Designing a nanobody against an archaeal DUF7718 protein

The target is a DUF7718 domain-containing protein from Archaea, possibly one domain of a longer chain. The site lies mostly on its strands, where a hydrophobic patch sits among polar and charged side chains.

Target sequence: MADRERQQSWSEFLDSKRENILFVRFVFSQDFKSVEEFAVIYVSIMDDKTRQILRYDCSVFEGVHVHQFYKKPLAKKYLKMEKSFDAIEELVRTVREKWAVFLSEFKENRYI

Starting nanobody: EVQLVESGGGLVQAGGSLRLSCVASGITFGLLGMAWYRQPPGNERDWVATIILDIIKYADSVKGRFTVSRDNAKNTLYLQMNSLEPEDTATYYCWDLLNDIWGQGTLVTVSS

Here is the predicted structure of the unmutated complex.
């Protein structure tokens, strides 16, 4: 269990309607020089329901992976990435650039 | 690790009120992305309400009767349920959608 001093989080809206939200959290290593855990999460509010569309995460015991809730069948994939601030930045950029594509695929697969 | 414990359920007559609590322990995002679901006897779990940042959404069946709030100082999410109807009978669960953690549930029984 990490203490609160090593935890950081932030969020941002991906669209002007405030219906698509990026959440980021991470835990510093004990020496505060690197990252030991993180999550990058895209959540959408659709039809008044909240849906997790995409989640990148890792833990002390598990490498970086992605849960692609927009895929059919649902997919979990391990990524060849280190637990790092650079990884967080890359994944945040991916979500900022592609959230609408992920959302479109989610809606298509949920109705079909 | 985040753990969620619901309380405040019980037996109440139609037209009555209950306030449910969901106490979070461990590392949290300050309850930034939380939801209430309920499972009526013999049925699937239904969405009740979501609170994400400053956005609060309710299922049509509970709008105007139920209110979600949070107290970050106590790490507690609340569901105030007013004008209860027998159809509100269910086990109520809180869900931390950012950590994908569910509470154990608290039973609400509304008698006619």
């Amino acid at each position: 269990m990490a203490d609160r001093e090593r935890q950081q989080s932030w969020s941002e809206f991906l669209d002007s309607k405030r219906e698509n939200i990026l959440f980021v959290r991470f835990v510093f290593s004990q020496d505060f020089k690197s990252v030991e855990e993180f999550a990058v999460i895209y959540v959408s509010i659709m039809d008044d329901k909240t849906r997790q569309i995409l989640r990148y995460d890792c833990s002390v015991f598990e490498g970086v992976h992605v849960h692609q809730f927009y895929k059919k069948p649902l997919a979990k994939k391990y990524l060849k990435m280190e637990k790092s601030f650079d990884a967080i930045e890359e994944l945040v950029r991916t979500v900022r650039e592609k959230w609408a594509v992920f959302l479109s695929e989610f809606k298509e697969n949920r109705y079909i | 690790e985040v753990q969620l414990v619901e309380s405040g359920g019980g037996l109440v007559q139609a037209g009555g009120s209950l306030r449910l609590s969901c106490v979070a322990s461990g590392i949290t995002f300050g309850l930034l992305g939380m939801a209430w679901y309920r499972q009526p006897p013999g049925n699937e779990r239904d969405w009740v309400a979501t609170i994400i940042l400053d956005i609060i959404k309710y299922a049509d069946s509970v709008k105007g009767r139920f209110t979600v709030s949070r107290d970050n100082a106590k790490n507690t999410l609340y569901l105030q349920m007013n004008s209860l109807e027998p159809e509100d009978t269910a086990t109520y669960y809180c869900w931390d959608l950012l950590n994908d953690i569910w509470g154990q549930g608290t039973l609400v029984t509304v008698s006619s």

Both chains are numbered sequentially, with no antibody numbering scheme. Every structure and binding effect here is computed, and none has been measured.

At the start, the binder's I52, L53 and I55 (CDR2) and L97 and L98 (CDR3) cover the target's F13, I21, F23, I41, V43 and I45, while CDR1 lies near target M1, S9 and R25. Each variant makes changes to the incumbent, the best binder so far.

1. How does the variant with I27->H and D54->Q bind compared with the incumbent? Result: It is predicted to bind more weakly. In CDR1, I27 rests on target M1 and A2; in CDR2, D54 forms a salt bridge with target R18. The variant has no reliable pose. Losing either the hydrophobic contact or the charge pair could be responsible.

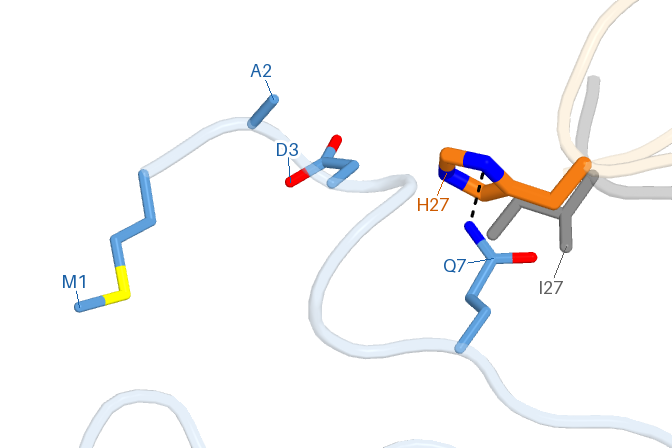
I27->H near target M1, A2, D3 and Q7, with the old side chain gray, the new one orange and target residues blue. These views use one predicted model apiece and draw its polar contacts as dashes; the text goes by what most predictions agree on, which may be fewer bonds.

2. How do G26->D and F29->D look for binding? Result: Promising: predicted binding improves, and this variant becomes the incumbent. Position 26 grazes target M1 before and after. F29 lies against target S9 and R25, whereas D29 only brushes Q7 and R25. The binder shifts, bringing its L32 onto target F23 and R25 but breaking the salt bridge to R18. The new seating may explain the gain, though neither change can be credited alone.

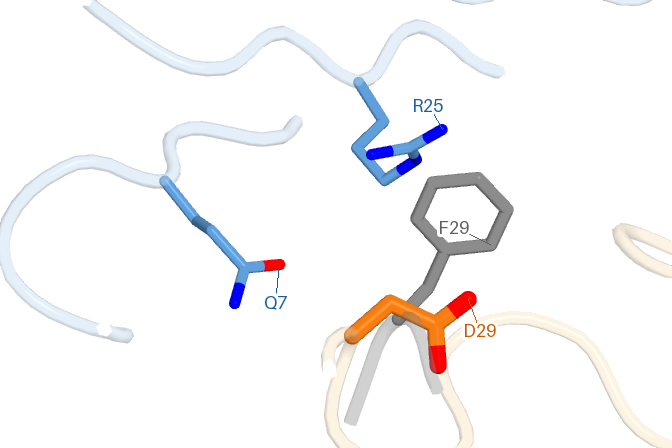
F29->D near target Q7 and R25, with the old binder overlaid on the new pose.

3. In the model, does D29->F tighten or loosen the complex? Result: It loosens it greatly. Restoring the CDR1 ring while keeping D26 leaves no dependable pose. D29 makes only glancing contact with target Q7 and R25, so lost contacts hardly explain the drop.

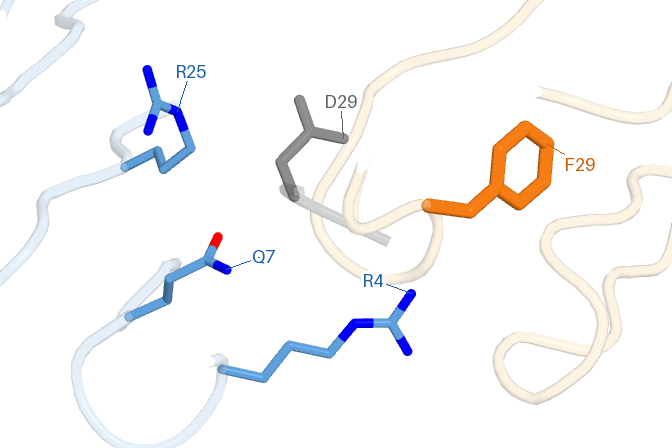
D29->F near target R4, Q7 and R25, overlaid on the earlier pose.

4. Is D29->F with I52->L an upgrade? Result: No, a large predicted downgrade, with no clear placement on the target. The binder's I52 sits on target I21, F23 and V43. Leucine is equally hydrophobic but branches differently. Since D29->F alone does similar damage, this says little about leucine.

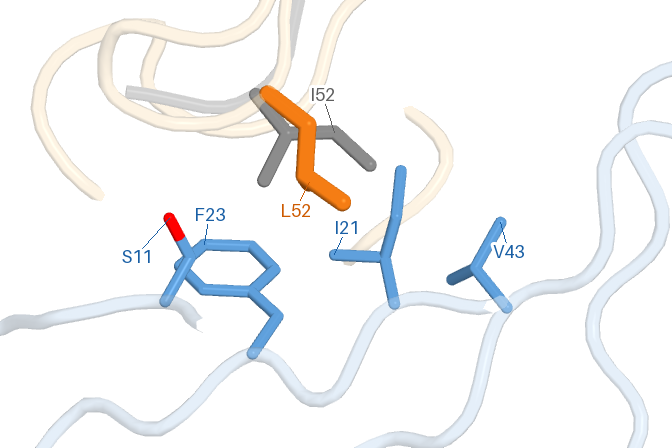
I52->L near target S11, I21, F23 and V43, overlaid on the earlier pose.

5. How does the K57->N variant bind relative to the incumbent? Result: It is expected to bind far more weakly. The binder's K57, in CDR2, lies along target R18 and I45 and hydrogen-bonds to the R18 backbone. With asparagine, the model finds no convincing pose. This seating may depend on lysine's reach.

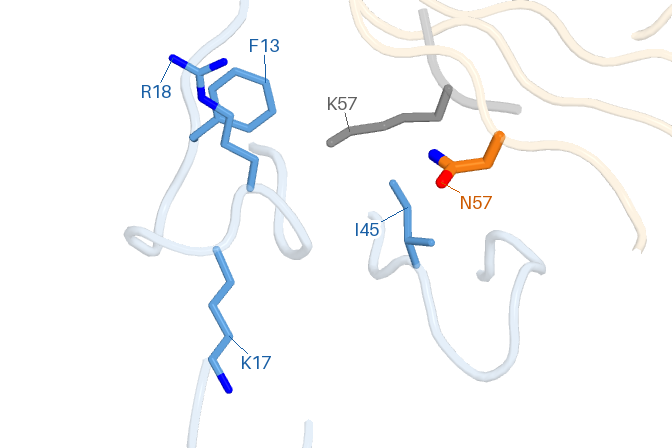
K57->N near target F13, K17, R18 and I45.

6. How do G33->A and I55->T look for binding? Result: Poor; predicted binding deteriorates sharply and the pose becomes uncertain. The binder's G33 just reaches target F23, and its I55 covers target F13 and I21. An added methyl might crowd the first spot, or a polar threonine might cover the second poorly.

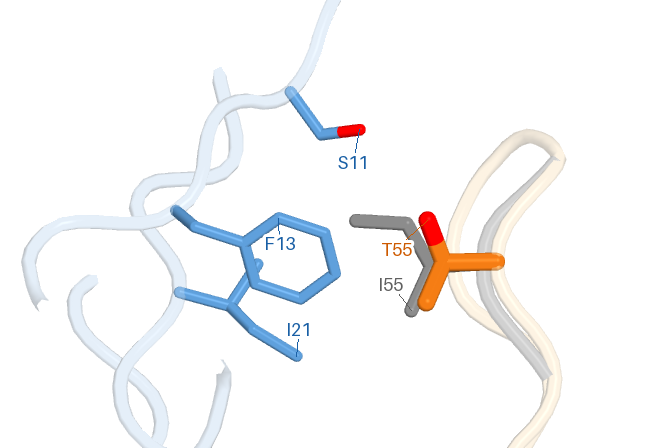
I55->T near target S11, F13 and I21, overlaid on the earlier pose.

7. Do D29->F and N99->F together tighten or loosen the modelled complex? Result: They tighten it greatly, and the variant becomes the incumbent. In CDR3, N99 has no stable contact, but F99 lies against target R25. F29 now packs against target Q7, S9 and R25, and as the pose shifts, the binder's D26 and T28 hydrogen-bond to Q7. This variant differs from variant 3 only by N99->F, so that change makes the difference when F29 is present. Aromatic rings pack well against arginine, a plausible reason.

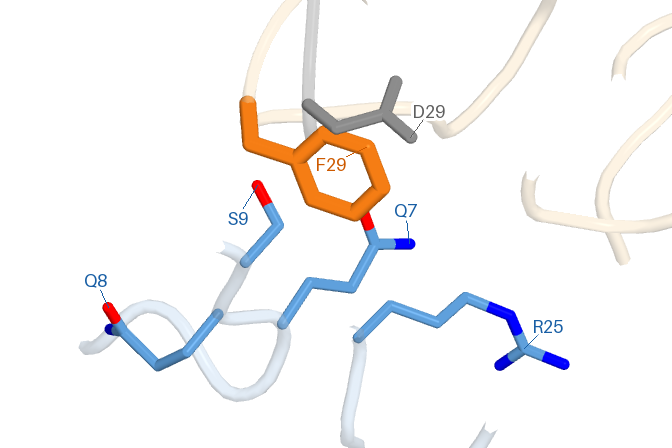
D29->F near target Q7, Q8, S9 and R25, with the old binder overlaid on the new pose.

8. Is W95->N with D100->E an upgrade? Result: No, a steep downgrade in the prediction, without a trustworthy pose. In CDR3, W95 only skims target Q52, and D100 skims target R55. Such light contacts do not explain the loss; either residue might instead support the loop's shape.

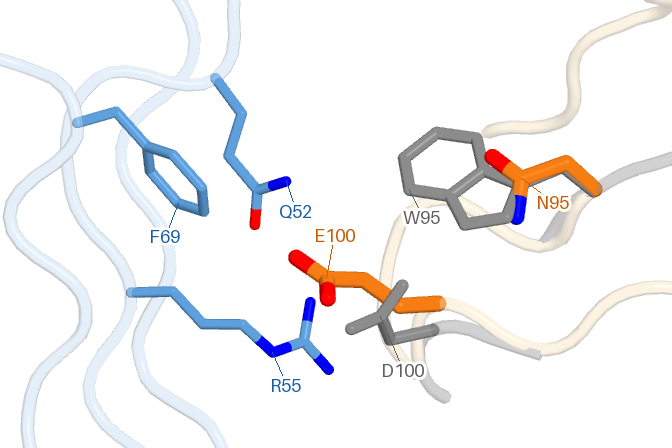
W95->N and D100->E near target Q52, R55 and F69, overlaid on the earlier pose.

9. How does the F29->H variant bind compared with the incumbent? Result: It is predicted to bind about as well, and the incumbent stays. Histidine keeps the packing against target Q7 and S9, loses R25 and adds a hydrogen bond to S9. The binder's T28 also reaches target E5. A polar ring of similar size seems a fair trade on this polar surface.

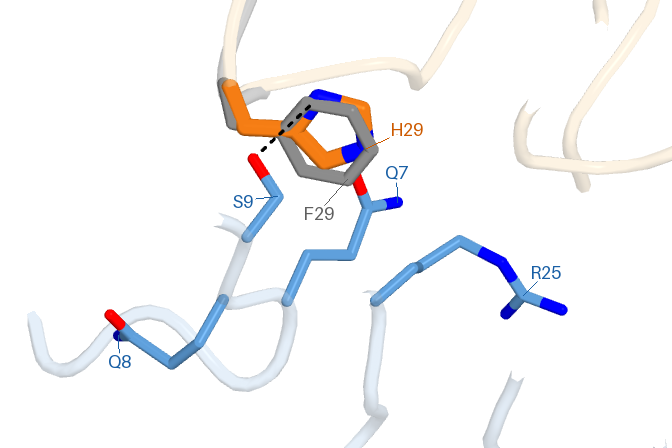
F29->H near target Q7, Q8, S9 and R25.

10. How do T28->P and F29->W look for binding? Result: Poor; computed binding falls a long way. The binder's T28 hydrogen-bonds to target Q7 through both backbone and side chain. Proline, lacking an amide hydrogen and a hydroxyl, merely rests against Q7. The bulkier W29 holds none of F29's contacts steadily. Either loss could matter.

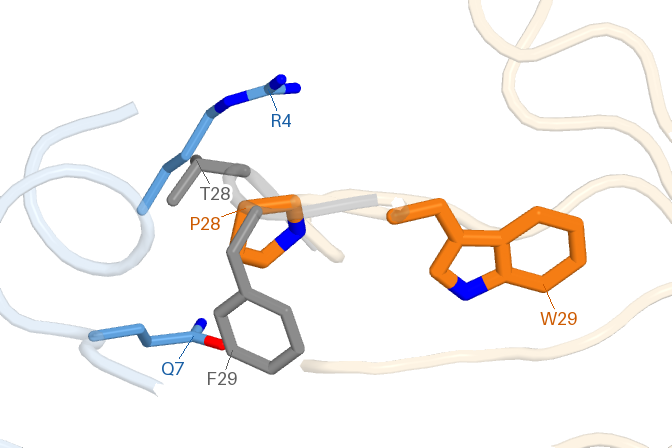
T28->P and F29->W near target R4 and Q7, with the old binder overlaid on the new pose.

11. In the model, does L98->T tighten or loosen the complex? Result: It loosens it substantially. The binder's L98 packs against target F23 and R25, and its backbone hydrogen-bonds to R25 and R55. Threonine loses F23 and the bond to R25. The pose shifts, and CDR1 gives up its hydrogen bonds to target Q7. A short, polar side chain probably cannot cover F23.

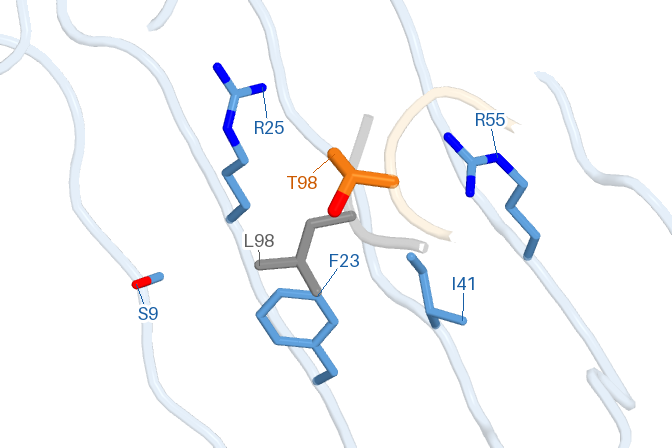
L98->T near target S9, F23, R25, I41 and R55.

12. Is I27->T with D100->Y an upgrade? Result: No, a major predicted downgrade, and the pose is unresolved. In the incumbent, I27 has only marginal contact with target Q7, as D100 does with target R55. These contacts give no clear explanation, and the two changes cannot be separated here.

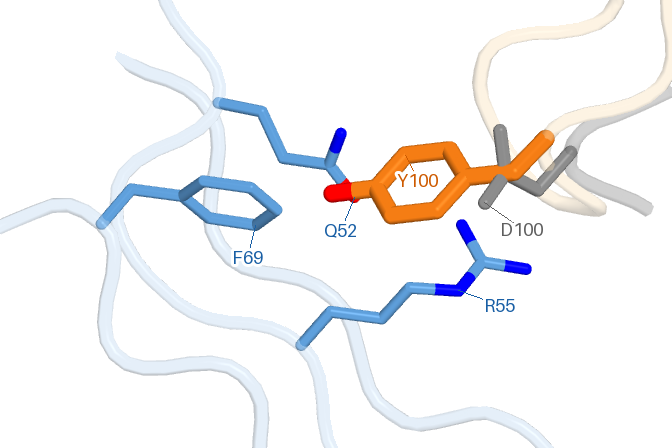
D100->Y near target Q52, R55 and F69, overlaid on the earlier pose.

13. How does the K57->N variant bind relative to the present incumbent? Result: It is predicted to bind more tightly and becomes the incumbent. Lysine and asparagine both rest against target D48. The binder's D60 no longer sits near that like charge, although its K63 loses a salt bridge to it. Unlike in variant 5, the lysine being replaced has no bond to target R18, which may be why it is now dispensable. The gain itself is not clearly explained by the contacts.

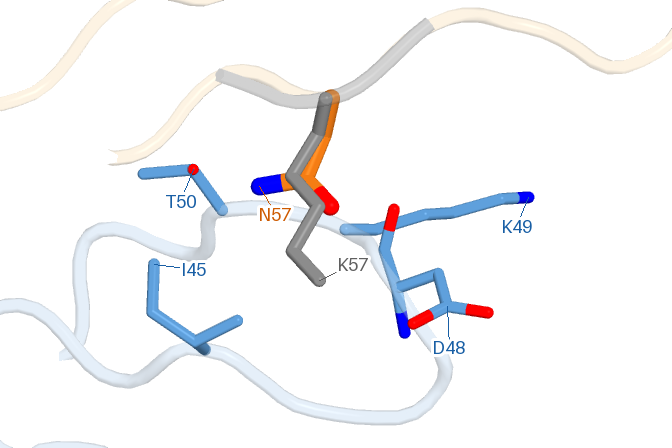
K57->N near target I45, D48, K49 and T50.

14. How does D100->Y look for binding on its own? Result: Poor; expected binding drops steeply, and no firm pose emerges. The binder's D100 now lies against target R55, though also near the like-charged target D57. Removing that repulsion brings no benefit here. The spot may favor a small acidic residue beside the arginine.

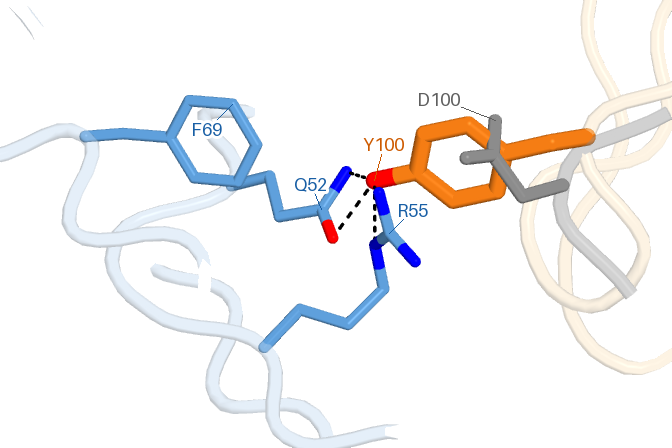
D100->Y near target Q52, R55 and F69.

15. Does L98->G tighten or loosen the modelled complex? Result: It loosens it severely, leaving no credible pose. Glycine removes the side chain that covers target F23 and R25, and may make CDR3 too flexible to hold its backbone hydrogen bonds. Together with variant 11, this suggests the position needs hydrophobic bulk.

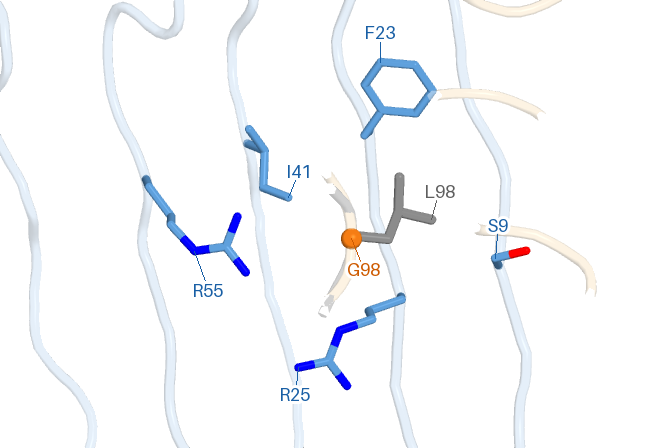
L98->G near target S9, F23, R25, I41 and R55.

16. Is I27->H with F29->T an upgrade? Result: No, a large downgrade in predicted binding. Position 27 grazes target Q7 either way. T29 contacts target Q7, Q8 and S9 and hydrogen-bonds to S9, but loses R25, while the binder's T28 loses its side-chain bond to Q7. Variant 9 tolerates losing R25, so the missing ring, the disturbed T28 or H27 are likelier causes.

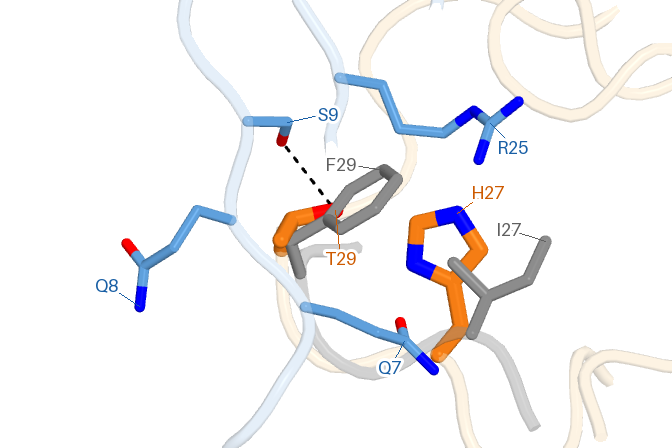
I27->H and F29->T near target Q7, Q8, S9 and R25.

17. How does the variant with F99->E and D100->Q bind compared with the incumbent? Result: It is predicted to bind much more weakly, with no settled pose. These CDR3 changes remove the ring against target R25 and the negative charge beside target R55. Glutamate could in principle pair with R25, but nothing suggests it compensates. Either change may be responsible.

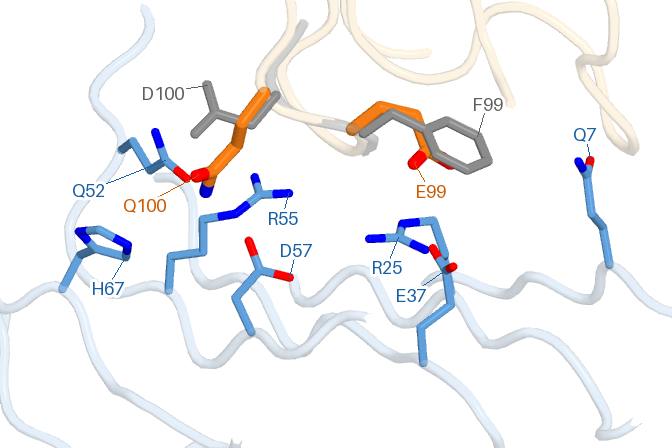
F99->E and D100->Q near target R25, Q52, R55 and D57, overlaid on the earlier pose.

18. How does N57->D look for binding? Result: Poor; modelled binding deteriorates greatly. The binder's N57 rests on target D48, whereas aspartate leaves it and hydrogen-bonds to the backbone of target T50. New contacts elsewhere, including a salt bridge from binder D26 to target R4, do not make up the loss. The two side chains are nearly the same size, so repulsion from D48 is a likely cause.

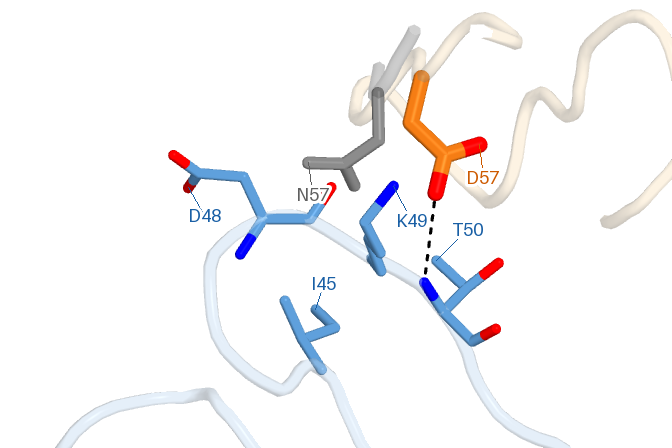
N57->D near target I45, D48, K49 and T50.

The best design overall is variant 13, which differs from the start by G26->D, K57->N and N99->F, with F29 restored. It is predicted to bind far better than the starting nanobody, and its modelled interface is confident.

Final nanobody: EVQLVESGGGLVQAGGSLRLSCVASDITFGLLGMAWYRQPPGNERDWVATIILDIINYADSVKGRFTVSRDNAKNTLYLQMNSLEPEDTATYYCWDLLFDIWGQGTLVTVSS

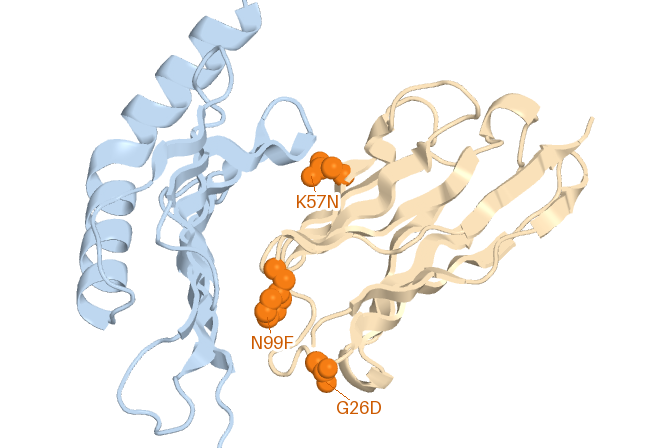
The final complex, with the target pale blue, the binder pale orange and side chains that differ from the start as orange spheres.

The predictions favor hydrophobic cover of target F23 and its neighbors F13, I41 and V43, supplied by the binder's I52, L53, L97 and L98. Leucine at 98 is the best supported, and the CDR3 backbone adds hydrogen bonds to target R25 and R55. They also favor phenylalanine at binder position 99 against target R25, and phenylalanine or histidine at 29 against target Q7 and S9, with D26 and T28 hydrogen-bonding to Q7.

In the final pose, the predictions prefer neutral asparagine at binder position 57 beside target D48, and keeping aspartate at 100 beside target R55. They argue against small residues at 98, an acid at 57 and tyrosine at 100. Proline at 28 and tryptophan or threonine at 29 are also suspect, though tested only alongside other changes. These preferences depend on the pose: K57->N is predicted to hurt in one seating and help in another.